An arginine sits on a strand of this bacterial DUF1214 domain-containing protein, a positive charge in a binding site rich in aromatic rings. A 71-residue minibinder was modelled against that site and then mutated, with each variant built on the best design so far, the incumbent. All structures and outcomes here were computed, not measured.

Target sequence: MKRAVVAAFGWPANQERDAVYPNTEKDSTGQKLSGANKYTLTFAKDATPPVNGFWSFTMYMIDQGWWFVPNPLNRFTVSMRDNPKFNPDGSLTLYFRNESPGADKESNWLPAPKGDFVLMLRMYWPKDTAPSIIDGSWKVPQVIKVGS

Starting binder: DDREKIREFMRYDRELLRMLRNAAELSEEAVRAIYRAMLNLIDQIDDEGLRLFLRIMAEETYEVVMDAINQ

This is the structural model for those sequences.
């Protein structure tokens, strides 16, 4: 079921101009993403996902038979609509973890389940001139494990 | 296997975004009709977790487009 669904998100190349859905099950060291750990992903200054529409992170569980990730905030996405706070240097750090990273970072937090998960970035109407995910001149930053 | 229903859902999701791109054709009634069609497809999905996941996607796209209409 989940493999067939993931394949459906990867539609034909002539439709890449409408939406692209890069995803990962692994951190920067090749280890599985798990809610037992704390992760960040940082977009460098002026390097948030290059889209004309919008972008949004969501996640789903691998081994629980559920796509849905229950959490007390009822929060299943993180995007610019959450008004995330930029770092003083203009970069943007997002937090993927089970426990809150603190009240001052809550707008940047997508709560993770305690089990293994897949992290998905949805990019709607991606730009087709550099920097762009379409030609590879822009790439999704790696997910960095910063603690347990 | 719900693969074809998911593909049709994704077409509607992209149609909402195309309406956003073509602001002169942006219609609240059309957006609501597309959203209702997406919810109907979701209701035909056997897997409960997948239904919720697709609903989250549909709601976010709908909200983005409706916010643009109300501006």
């Amino acid at each position: 079921m989940k493999r067939a669904v993931v394949a459906a998100f990867g539609w034909p190349a002539n439709q890449e101009r409408d939406a692209v859905y890069p995803n990962t099950e692994k951190d920067s060291t090749g280890q599985k993403l798990s809610g037992a750990n704390k992760y960040t992903l940082t977009f460098a200054k002026d390097a948030t996902p290059p889209v004309n529409g919008f972008w949004s992170f969501t996640m789903y569980m691998i081994d629980q038979g559920w796509w849905f990730v229950p959490n007390p905030l009822n929060r299943f996405t993180v995007s610019m609509r959450d008004n995330p706070k930029f770092n003083p240097d203009g970069s943007l750090t997002l937090y993927f973890r089970n426990e809150s990273p603190g009240a001052d970072k809550e707008s940047n937090w997508l709560p993770a389940p305690k089990g293994d998960f897949v992290l998905m970035l949805r990019m709607y109407w991606p730009k087709d001139t550099a920097p762009s995910i379409i030609d590879g001149s822009w790439k999704v930053p790696q997910v960095i494990k910063v603690g347990s | 296997d719900d693969r074809e229903k998911i593909r049709e859902f994704m077409r509607y999701d992209r149609e909402l975004l195309r309406m956003l791109r073509n602001a002169a054709e942006l219609s609240e009634e059309a957006v609501r009709a597309i959203y209702r069609a997406m919810l109907n497809l979701i209701d035909q999905i056997d897997d409960e977790g997948l239904r919720l996941f697709l609903r989250i996607m549909a709601e976010e796209t709908y909200e983005v487009v409706m916010d643009a209409i109300n501006q």

At the start, Glu60 on the binder's third helix paired with that arginine, the target's Arg122, while the binder's Phe53 and Met57 lay against the target's Phe9. The first helix supplied a hydrogen bond to the target's Tyr124 and salt bridges to its Asp18. Below, residues are the binder's unless assigned to the target.

## Variant 1: R3M, R14I, V64H

With R3M, R14I and V64H, the predicted grip on the target tightened, and all three were kept. On the first helix, Met3 settled against the target's Ala4 and Val5, where arginine had only grazed the alanine. Ile14 preserved contact with the target's Asp18. On the third helix, His64 stayed against the target's Phe54 and added its Arg81. Methionine plausibly suited its small nonpolar neighbours, but no mutation was tested alone.

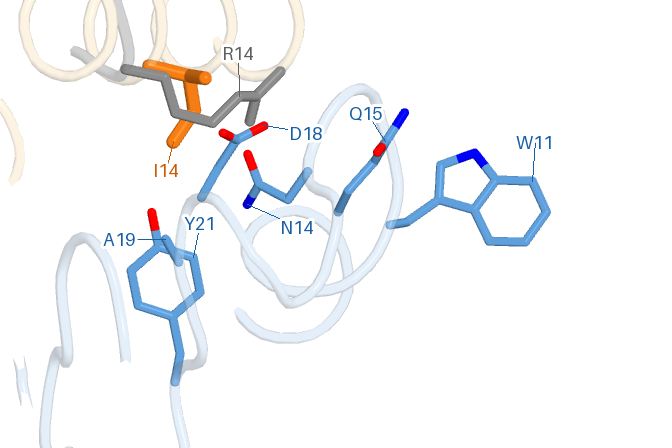
R14I near the target's Gln15, Asp18 and Tyr21, with the old side chain gray, the new one orange and target residues blue. Here and below, any dashes link polar atoms that lie close in one sampled model; the text counts only contacts that most of the models share.

## Variant 2: L17V

Per the model, L17V probably boosted affinity, and it joined the incumbent. Leucine on the first helix had touched the target's Asp18 and Tyr124; valine touched its Tyr124 and Trp125. Leu20 also came to rest on that tryptophan, suggesting that the shorter side chain let the helix fit more snugly.

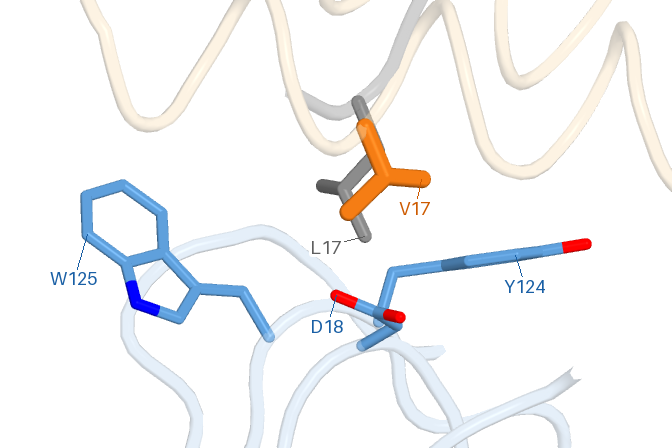
L17V beside the target's Asp18, Tyr124 and Trp125.

## Variant 3: G49V

The modelled interaction of the G49V variant lost strength against the incumbent, so glycine stayed. This third-helix position went from brushing the target's Trp66 to brushing its Phe68, while Leu52 lost its hold on that phenylalanine. The branched valine may have disturbed nearby packing while offering little itself.

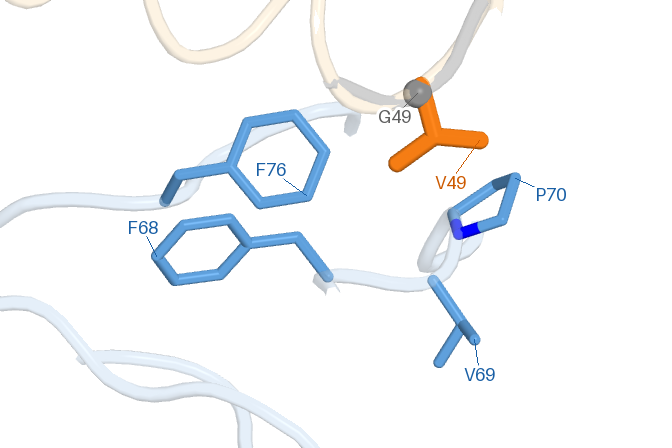
G49V near the target's Phe68 and Phe76, with the old binder overlaid on the new pose.

## Variant 4: M10Q, T61H

Together, M10Q and T61H improved predicted engagement, and both were carried forward. On the third helix, threonine had reached the target's Phe54, whereas His61 spanned its Phe54 and Tyr124, a reasonable home for a flat, polar ring. On the first, Gln10 only skimmed the target's Phe9 and Tyr21, against which methionine had nestled. Their separate contributions remained unknown.

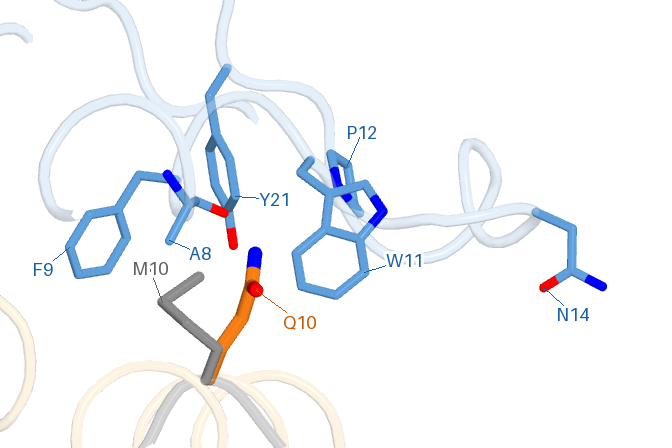
M10Q among the target's Ala8, Phe9 and Tyr21.

## Variant 5: E15A, V17L, H61D

With E15A, V17L and H61D, the computed grip loosened sharply, and the set was dropped. Position 15 had no lasting contact either way, and Leu17 gave up the target's Trp125, undoing an earlier gain. Asp61 added a salt bridge to the target's Arg122 and a hydrogen bond to its Tyr124. Burying another acid beside Glu60 may have cost more than those bonds repaid, though H61D was not isolated.

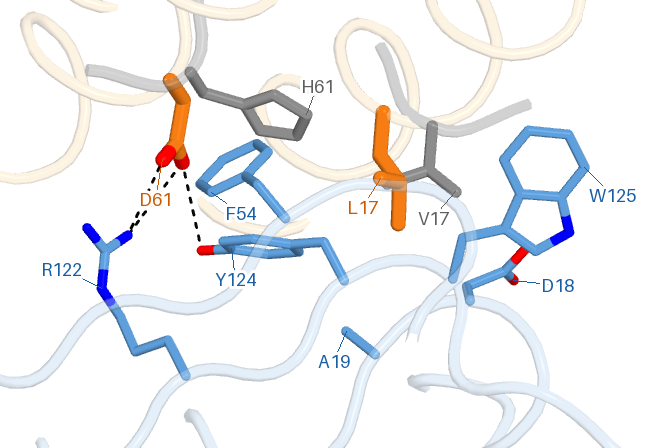
V17L and H61D with the target's Phe54, Arg122, Tyr124 and Trp125.

## Variant 6: M3E, I6A, Q10M, H64V

The combination of M3E, I6A, Q10M and H64V probably left predicted affinity unaltered, and the incumbent stood. Glu3 spread from the target's Ala4 to its Arg3 and Ala7, and Met10 regained its aromatic partners. Meanwhile, Ala6 lost the target's Val5, and Val64 exchanged the target's Gly53 for its Arg81. Gains and losses may have cancelled.

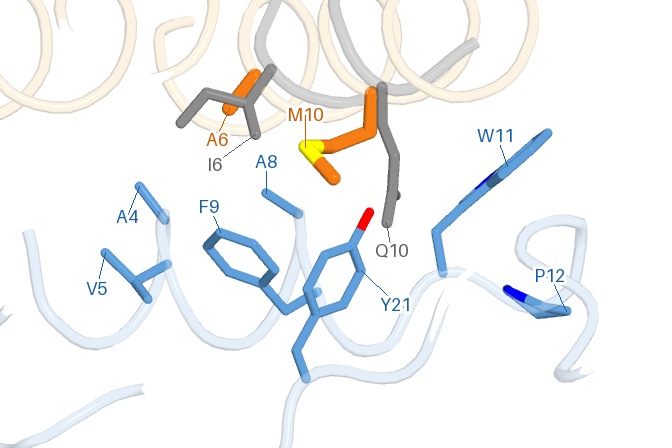
Q10M and I6A near the target's Val5, Ala8, Phe9 and Tyr21.

## Variant 7: L50T

The L50T variant roughly kept the incumbent's predicted strength and was not adopted. Like leucine, threonine rested on the target's Val5 from early in the third helix. Its methyl group was perhaps enough for this modest nonpolar contact.

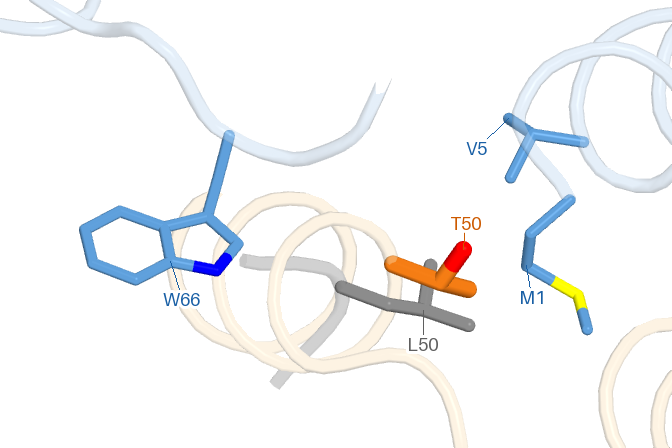
L50T beside the target's Met1, Val5 and Trp66.

## Variant 8: F9W, L52I

After F9W and L52I, modelled engagement was comparable to the incumbent's, and neither was retained. The larger Trp9 on the first helix leaned on the target's Phe9, previously only grazed. Ile52 on the third let go of the target's Phe68, so one aromatic contact may have paid for another.

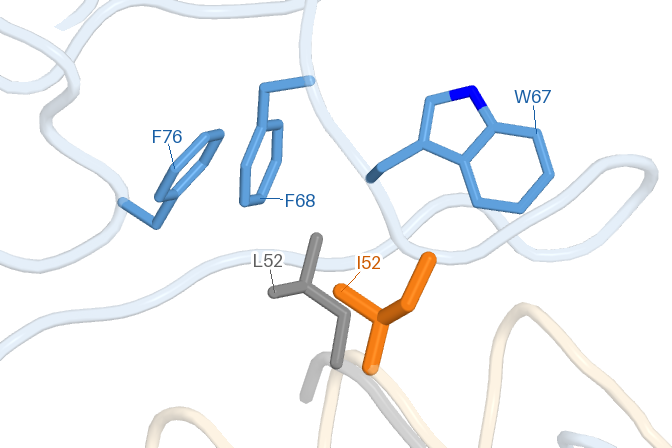
L52I near the target's Trp67, Phe68 and Phe76.

## Variant 9: L20F, F53L

With L20F and F53L, the predicted grip neither tightened nor loosened, leaving the incumbent in place. Phe20 firmed up a faint first-helix contact with the target's Trp125. Leu53 lost the target's Phe9 and Thr58, but kept its Tyr60 and Phe68 and added its Trp67. This hydrophobic patch seemed to accept more than one shape, at least in this pairing.

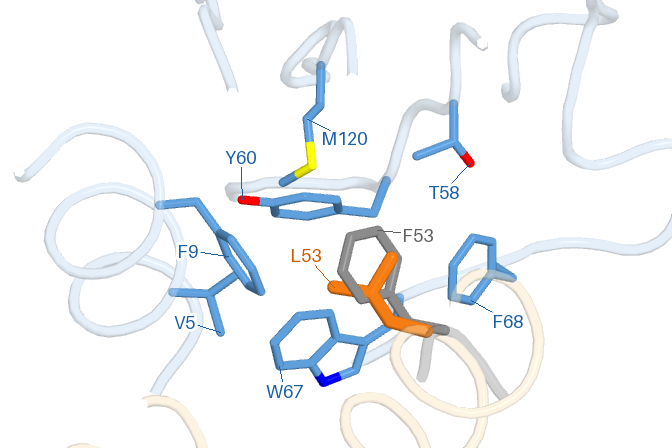
F53L among the target's Phe9, Thr58, Tyr60, Trp67 and Phe68.

## Variant 10: I56W, E63Q

Per the model, I56W and E63Q probably lowered affinity, and both third-helix mutations were discarded. Ile56 had lain on the target's Phe68 and Phe76. Tryptophan left the former and stretched along the target's loop from Asn74 to Thr77, hydrogen bonding to the threonine. Gln63 still touched the target's Arg81 but could not keep the salt bridge. Either the bulk or the lost charge could have been responsible.

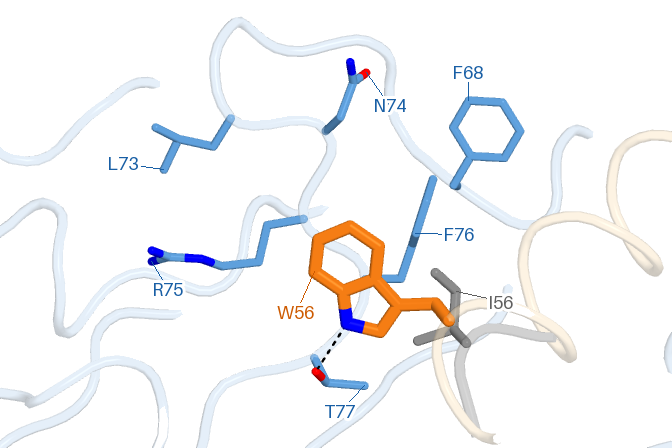
I56W with the target's Phe68, Asn74, Arg75, Phe76 and Thr77.

## Variant 11: I56V

The computed interaction of the I56V variant held about level, so isoleucine remained. Valine kept the target's Phe76 and lost its Phe68, while Met57 gained a backbone hydrogen bond to the target's Arg122. Reaching both rings from position 56 was apparently unnecessary.

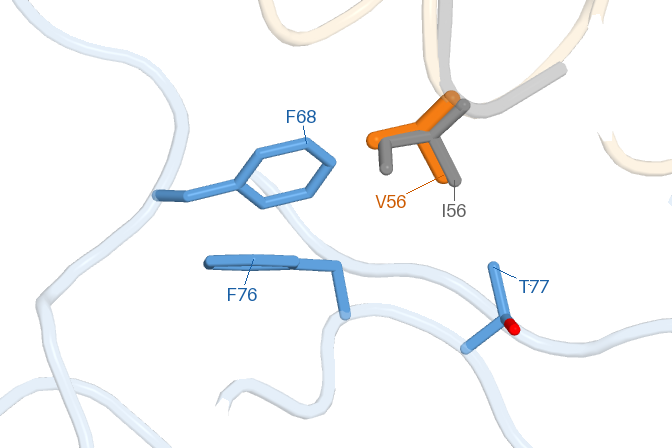
I56V beside the target's Phe68, Phe76 and Thr77.

## Variant 12: R7F, Q10L, D13V, I56L

Combining R7F, Q10L, D13V and I56L reduced predicted engagement, and none was kept. Phe7 added the target's Ala8 to an existing contact with its Trp11, and Leu10 sat more firmly than glutamine against the target's Ala8 and Phe9. Leu56 lost the target's Phe68, and Val13 gave up aspartate's hydrogen bond to the target's Tyr124. Depriving that hydroxyl of its charged partner was one possible cost among several.

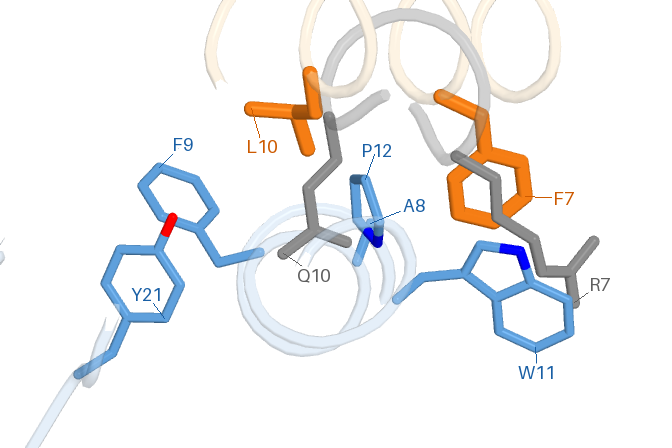
Q10L and R7F near the target's Ala8, Phe9, Trp11 and Pro12.

## Variant 13: G49Y

G49Y left the modelled grip about as tight as before and was not taken up. Tyrosine reached the target's Trp66 where glycine had no stable partner, but Leu50 slipped off the target's Val5. As with valine here, adding a side chain came with a neighbour's loss, this time perhaps repaid.

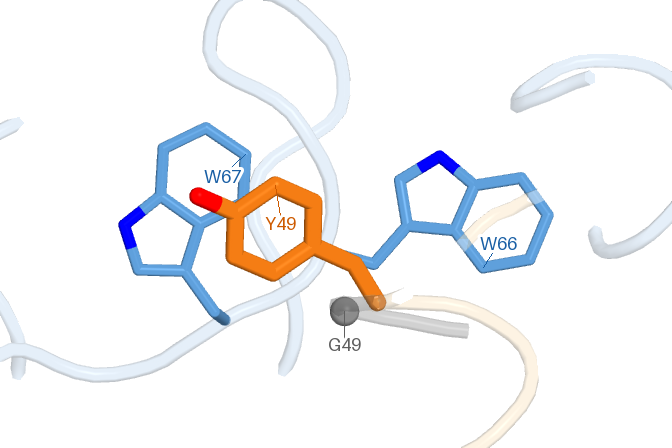
G49Y beside the target's Trp66 and Trp67.

## Variant 14: E4R, I6A, E60D

In the model, E4R, I6A and E60D probably did not alter affinity, and the incumbent stayed. Position 4 remained out of steady contact, and Ala6 lost the target's Val5. The shorter Asp60 no longer reached the target's Phe54, yet preserved the salt bridge to its Arg122 and the hydrogen bond to its Ser56. Either acid seemed able to serve.

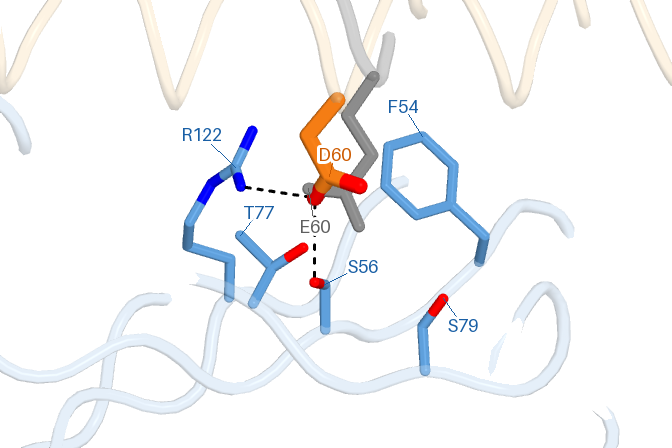
E60D among the target's Phe54, Ser56, Thr77 and Arg122.

## Variant 15: I6A, L52F, E60D, E63L

With I6A, L52F, E60D and E63L, the predicted interaction gained strength, making this the new incumbent. Ala6 traded the target's Val5 for its Ala4 and Ala8, and Phe52 extended from the target's Phe68 to its Phe76 as well. Asp60 added a hydrogen bond to the target's Thr77, while Leu63 replaced a salt bridge to the target's Arg81 with packing. I6A and E60D had just appeared in a neutral variant, which hinted at a role for L52F or E63L without proving it.

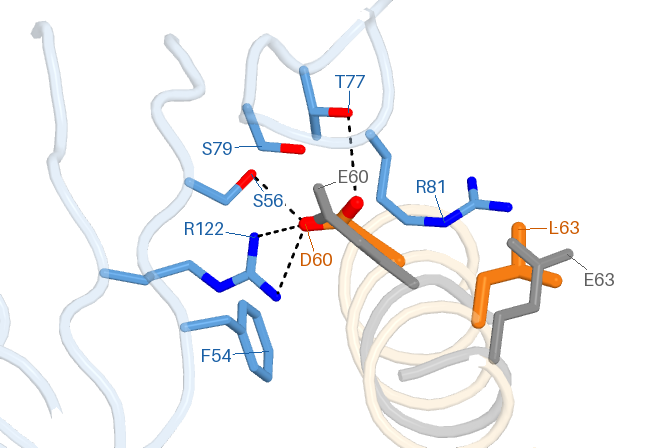
E60D and E63L with the target's Ser56, Thr77, Arg81 and Arg122.

## Variant 16: H64I

H64I greatly reduced computed engagement, so histidine was retained. Isoleucine still touched the target's Phe54 and Arg81, but lost the hydrogen bond that His64 now made to its Ser79. Contacts also shifted around the target's first few residues. The missing bond was a plausible cause: valine had been tolerated amid other mutations in variant 6, when the incumbent had no such bond to lose.

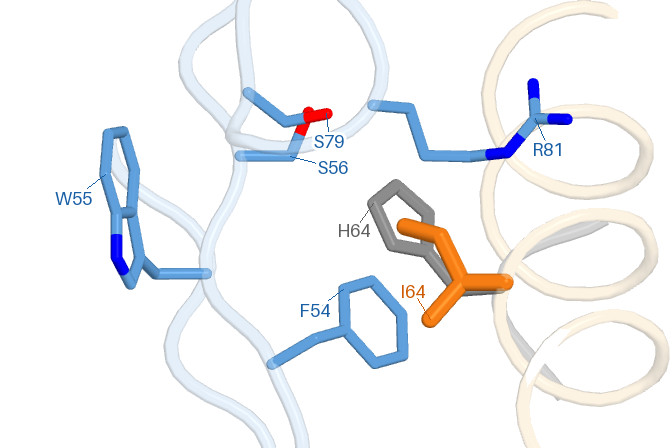
H64I beside the target's Phe54, Ser79 and Arg81.

## Variant 17: D13E, I56V

With D13E and I56V, the predicted grip was essentially unchanged, and neither was carried forward. Glu13 reproduced aspartate's hydrogen bonds to the target's Tyr21 and Tyr124, and Val56, like isoleucine, rested on the target's Phe76. At both positions, chemical character seemed to matter more than exact length.

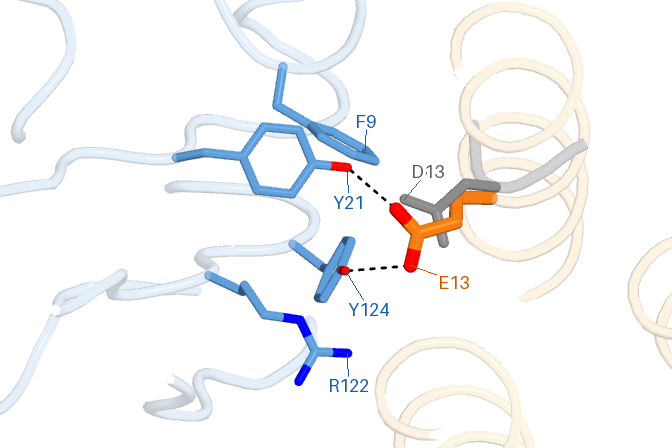
D13E near the target's Tyr21, Arg122 and Tyr124.

## What this target wants

The best design was variant 15, predicted to bind far better than the start, with a confidently modelled interface. It carried R3M, I6A, M10Q, R14I, L17V, L52F, E60D, T61H, E63L and V64H.

Final binder: DDMEKAREFQRYDIELVRMLRNAAELSEEAVRAIYRAMLNLIDQIDDEGLRFFLRIMAEDHYLHVMDAINQ

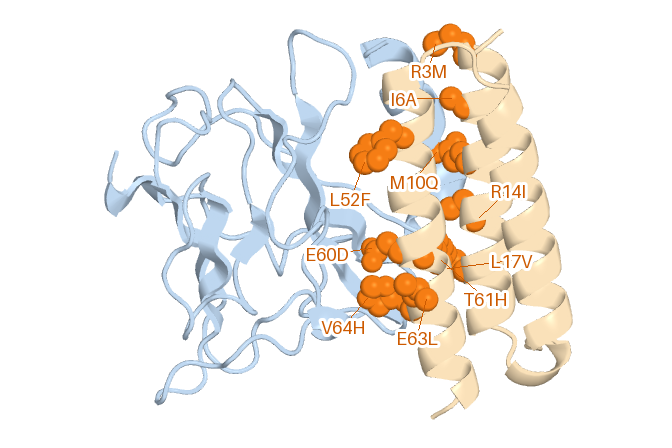
The final complex, with the target pale blue, the binder pale orange and side chains that differ from the start as orange spheres.

The predictions favored well-placed polar groups amid hydrophobic packing. On the third helix, that meant an acid at 60 for the target's Arg122 and Ser56, histidine at 61 against its Phe54 and Tyr124, and histidine at 64 within reach of its Ser79. Nonpolar side chains at binder positions 52, 53, 56 and 57 covered the target's Phe9, Tyr60, Phe68 and Phe76. On the first helix, they favored an acid at 13 for the target's tyrosines and a compact valine at 17 beside its Trp125. Arg18 and Arg21, never mutated, paired with the target's Asp18.

The clearest things to avoid were isoleucine at 64, valine at 49 and leucine at 17. Aspartate at 61, tryptophan at 56 and valine at 13 were suspect too, though each appeared only alongside other mutations. Extra contacts alone did not reliably improve predicted binding.